# Shaping a nanobody against an MliC family protein

A glutamate on a β-strand, met by both CDR2 and CDR3 of the starting nanobody, marks this site on an MliC family protein from Paraglaciecola.

Target: MFRFHKKYILLIVSMVLTACGQSTEMTSEQEYYEVTYDCERGQPILVHFYKEQELAELIREGQVTELKQEPSASGYYYTNMKVSIRGKGNELTLEIGRMAAITCRAR

Starting nanobody: EVQLVESGGGLVQPGGSLRLSCAASGRTFSDSALAWFRQAPGQEREFVAGITRTGRVKLYADSVRGRFTNSRDNSKNTLYLQMNSLRAEDTAVYYCAAMSDRNTGTLDDGDFYDYWGQGTLVTVSS

Every structure and binding effect here is computed by a predictive model, not measured. Numbering runs sequentially along each chain rather than following an antibody scheme. Each mutant carries one replacement in the incumbent, the best nanobody so far.

## 1. Leu59 to Phe

What does Leu59 to Phe do in CDR2?

Result: Predicted affinity is lower. Leucine rests against target Val64; the ring also reaches Gly62 and Gln63, and binder Asp108 gains a hydrogen bond to Gln63. These added contacts do not explain the loss.

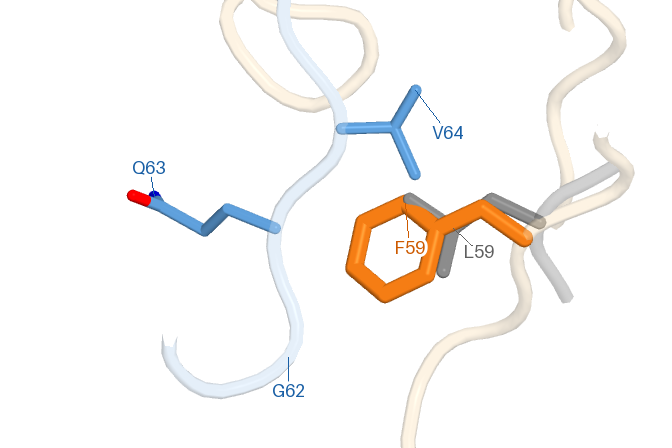
Leu59 to Phe beside target Gly62, Gln63 and Val64, with the old side chain gray, the new orange and target residues blue. In every panel, a dashed line is a polar contact in that particular model; the text goes by what most predictions agree on, which may be fewer bonds.

## 2. Thr54 to Asn

How does CDR2 take Thr54 to Asn?

Result: The mutant is less likely to bind, by the model. Threonine lies against target Tyr50 and hydrogen-bonds to Glu57, while asparagine only grazes them. Neighboring binder residues also lose packing, suggesting that threonine helps seat the loop.

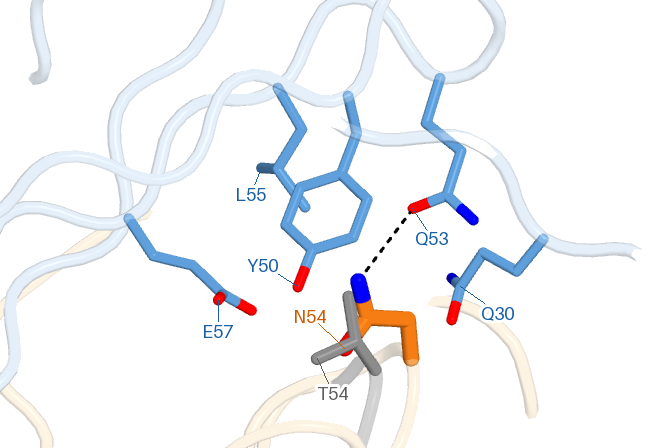
Thr54 to Asn with target Tyr50, Leu55 and Glu57.

## 3. Thr52 to Asn

What about Thr52 to Asn, also in CDR2?

Result: Predicted affinity is far lower. Threonine hydrogen-bonds to target Glu57 and nestles against it and Glu66. The mutant cannot be placed reliably; perhaps the longer amide cannot reproduce the hydroxyl's geometry.

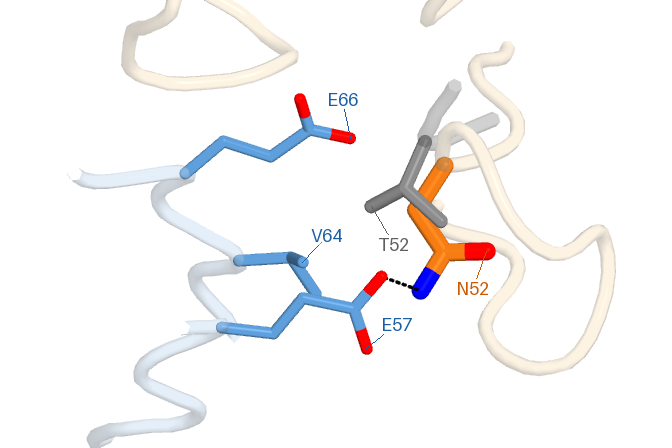
Thr52 to Asn with target Glu57, Val64 and Glu66.

## 4. Val57 to Phe

How does Val57 to Phe fare in CDR2?

Result: By the model, binding is much less likely. Valine sits on hydrophobic target Ile59 and Val64. Phenylalanine also touches Leu46, His48 and Glu57, but the nanobody shifts, probably to accommodate the ring.

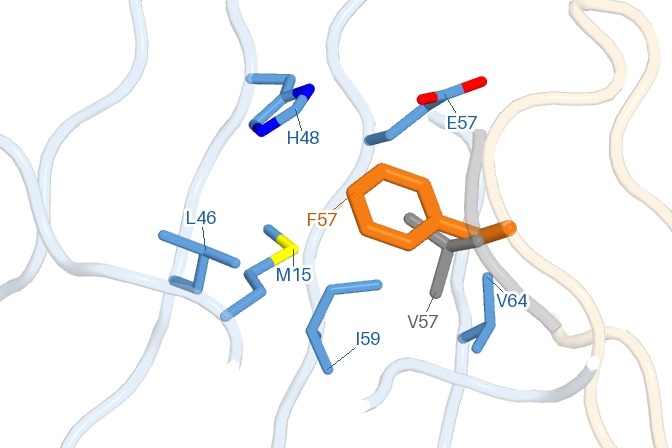
Val57 to Phe among target Leu46, His48, Glu57, Ile59 and Val64.

## 5. Thr104 to Asp

What follows from Thr104 to Asp in CDR3?

Result: Predicted affinity is much lower, with no dependable binding geometry. Threonine contacts target Glu66 and Lys68 and hydrogen-bonds to the Glu66 backbone. Aspartate may suffer from repulsion by that glutamate.

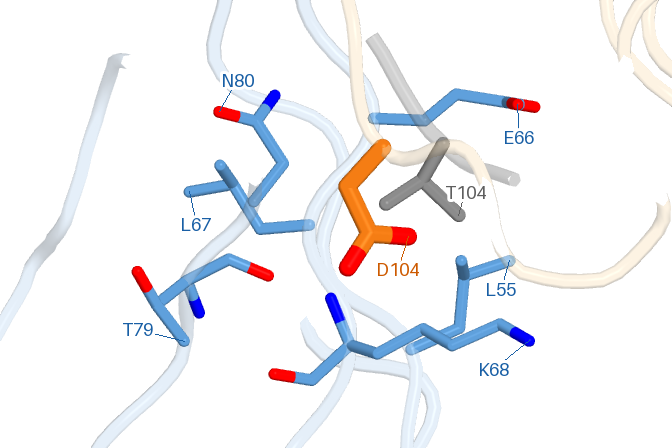
Thr104 to Asp, laid onto the earlier pose, near target Glu66 and Lys68.

## 6. Arg56 to Asn

What does Arg56 to Asn do in CDR2?

Result: This mutant is more likely to bind, by the model, and becomes the incumbent. Arginine hydrogen-bonds to target Tyr32 and leans on it and His48. Asparagine instead hydrogen-bonds to Lys7 and Tyr50, while binder Thr54 gains packing on target Glu57. A neutral amide plausibly suits the lysine better than another positive charge.

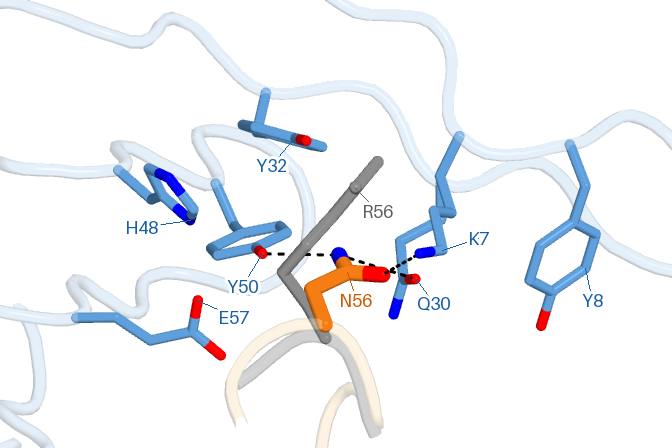
Arg56 to Asn with target Lys7, Tyr32, His48 and Tyr50.

## 7. Leu59 to Phe

How does Leu59 to Phe fare with binder Asn56 present?

Result: Again, predicted affinity is lower. The ring extends from target Val64 to Gly62 and Gln63 as before, so the preference for leucine holds in both backgrounds.

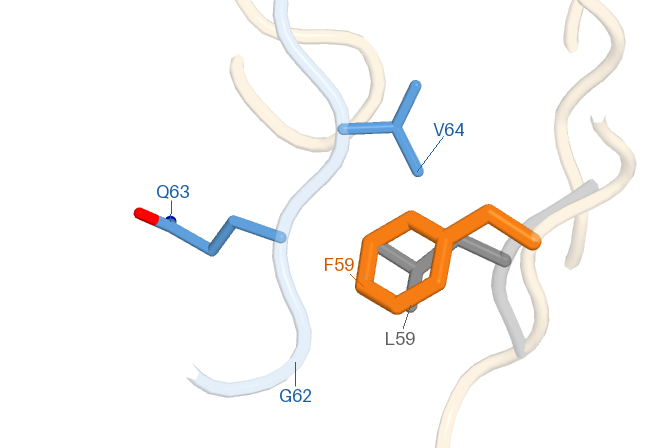
Leu59 to Phe beside target Gly62, Gln63 and Val64.

## 8. Gly105 to Tyr

What happens with Gly105 to Tyr in CDR3?

Result: The mutant is far less likely to bind, by the model. Glycine pairs backbone to backbone with target Glu66. Tyrosine pairs with Val64 instead, leaving Glu66 to binder Asn103, and binder Thr52 loses its hold on target Glu57. Bulk apparently pushes the loop out of register.

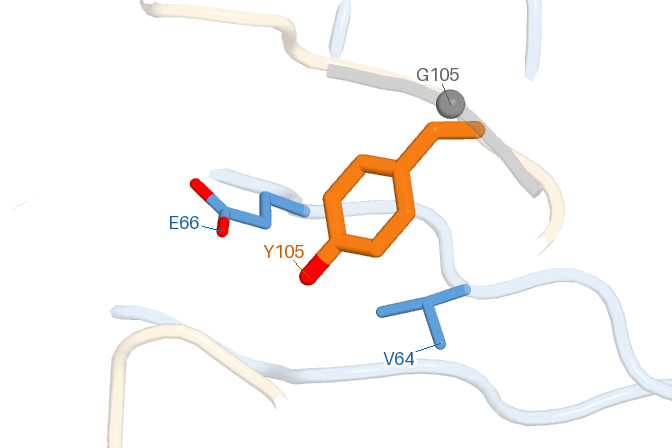
Gly105 to Tyr with target Val64 and Glu66, the old binder laid onto the new pose.

## 9. Gly105 to Ala

And Gly105 to Ala?

Result: Predicted affinity is lower. The backbone bond to target Glu66 survives, but binder Thr106 loses contact with target Gln63. Even a methyl group seems to disturb the loop.

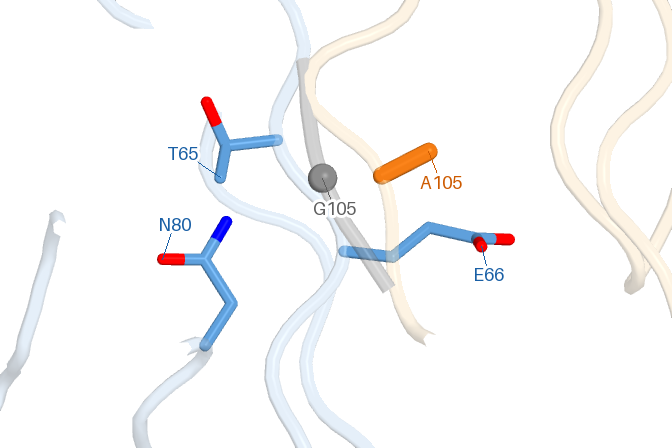
Gly105 to Ala near target Thr65, Glu66 and Asn80.

## 10. Asn56 to Asp

How does CDR2 respond to Asn56 to Asp?

Result: Binding is less likely, by the model. Aspartate keeps the hydrogen bond to target Tyr50 and forms a salt bridge with Lys7, but lies close to Glu57. That repulsion may outweigh the new pairing.

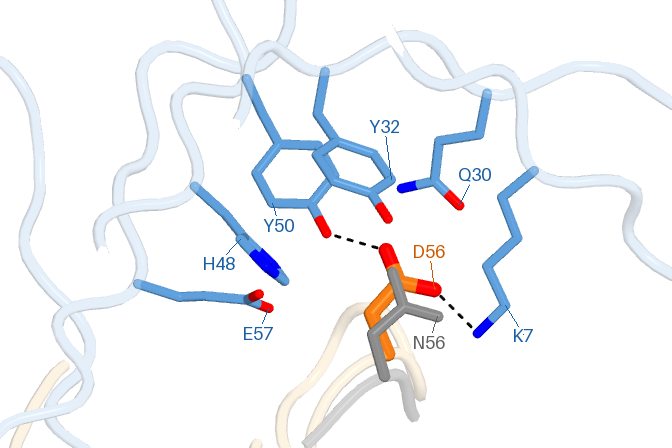
Asn56 to Asp with target Lys7, Tyr50 and Glu57.

## 11. Arg53 to His

What comes of Arg53 to His in CDR2?

Result: Predicted affinity is far lower, and the mutant's placement is uncertain. Arginine, despite nearby target Lys68, lies along Leu55 and holds Glu66 through a salt bridge and a backbone hydrogen bond. Shorter, mostly neutral histidine probably cannot supply that reach and charge.

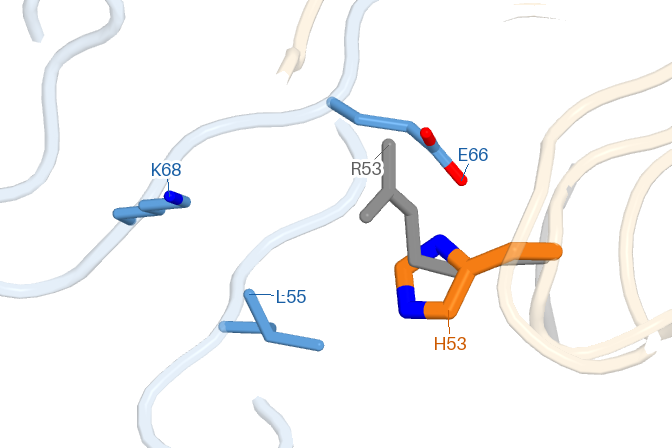
Arg53 to His with target Leu55, Glu66 and Lys68.

## 12. Ala33 to Met

What does Ala33 to Met do in CDR1?

Result: The model makes this mutant less likely to bind. Alanine hardly reaches target Glu66, whereas methionine presses against it, possibly crowding a carboxylate that needs polar partners.

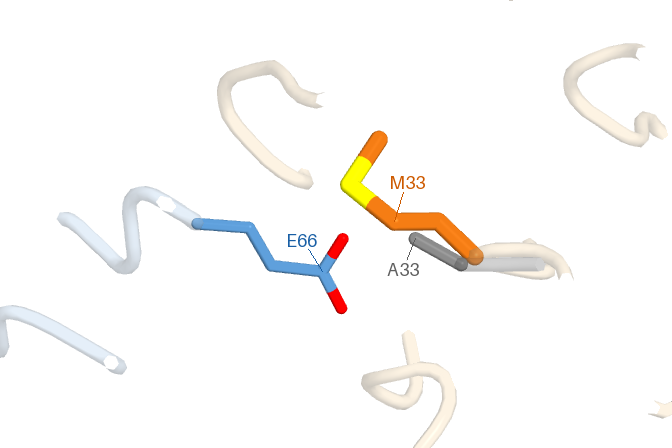
Ala33 to Met beside target Glu66.

## 13. Thr104 to Trp

How does Thr104 to Trp fare in CDR3?

Result: Predicted affinity is higher, making this the incumbent. Tryptophan retains threonine's packing on target Glu66 and Lys68, adds Leu55 and Leu67, and makes a backbone hydrogen bond with Asn80. Binder Thr54 also meets target Leu55. The broad, uncharged ring likely covers nonpolar surface that neither threonine nor aspartate can.

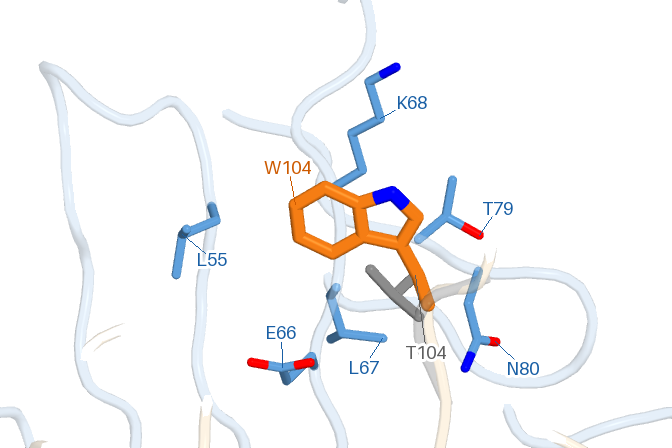
Thr104 to Trp among target Leu55, Glu66, Leu67, Lys68 and Asn80.

## 14. Thr106 to Val

What is the effect of Thr106 to Val in CDR3?

Result: By the model, the mutant is much less likely to bind. Valine still touches target Gln63 and rests on Thr65, but loses threonine's hydrogen bond to Thr65. Their shapes are similar, which points to the missing hydroxyl.

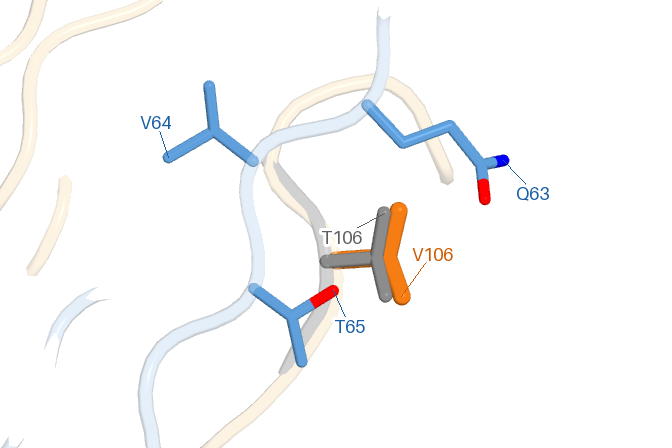
Thr106 to Val with target Gln63, Val64 and Thr65.

## 15. Gly105 to Gln

How does CDR3 take Gly105 to Gln?

Result: Predicted affinity is much lower, and no reliable complex emerges. Together with alanine and tyrosine, this suggests that backbone pairing with target Glu66 leaves little room for a side chain.

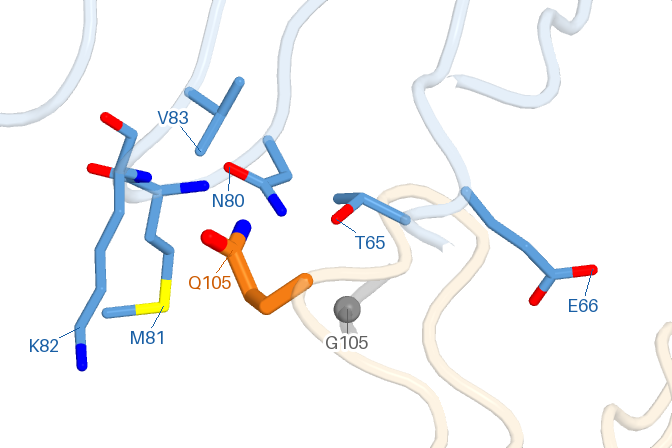
Gly105 to Gln, laid onto the earlier pose, near target Thr65, Glu66 and Asn80.

## 16. Met99 to Ile

What does Met99 to Ile do in CDR3?

Result: The mutant is more likely to bind, by the model, and becomes the incumbent. Methionine only brushes target Glu66, and isoleucine makes no consistent target contact. Binder Trp104 gains packing on target Asn80, so the benefit may come indirectly through loop shape.

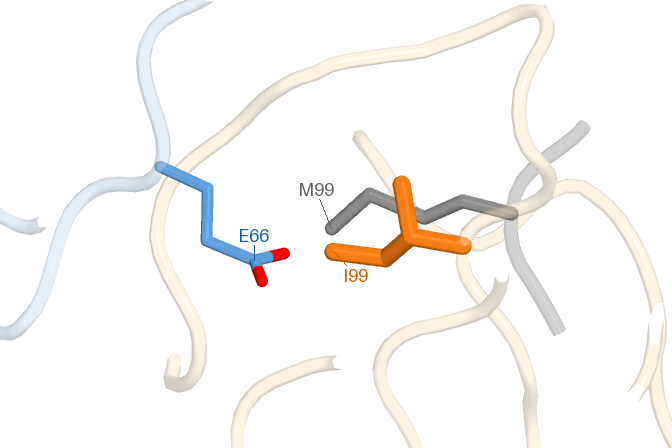
Met99 to Ile near target Glu66.

## What this target wants

The best design combines Arg56 to Asn, Thr104 to Trp and Met99 to Ile. Its interface is confidently modelled, and its predicted affinity is far higher than the starting nanobody's.

Final nanobody: EVQLVESGGGLVQPGGSLRLSCAASGRTFSDSALAWFRQAPGQEREFVAGITRTGNVKLYADSVRGRFTNSRDNSKNTLYLQMNSLRAEDTAVYYCAAISDRNWGTLDDGDFYDYWGQGTLVTVSS

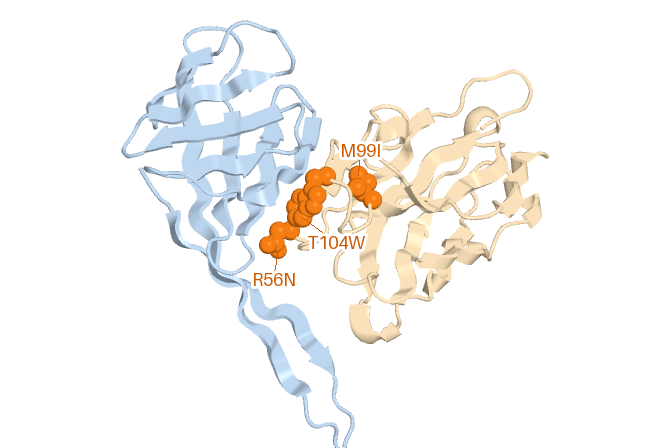
The final complex, target pale blue and binder pale orange, with side chains that differ from the start as orange spheres.

In CDR3, the predictions favor backbone pairing of binder Gly105 and Leu107 with target Glu66 and Val64. Around it, they favor a broad aromatic at binder position 104, a hydroxyl at 106 for target Thr65, and isoleucine over methionine at 99.

In CDR2, they favor threonines at 52 and 54 for target Glu57, arginine at 53 for target Glu66, and a neutral amide at 56 for target Lys7 and Tyr50. Aliphatic side chains at binder 57 and 59 suit the target's Val64 patch.

They disfavor aspartate at binder 56 or 104, phenylalanine at 57 or 59, methionine at 33, and every side chain tried at 105.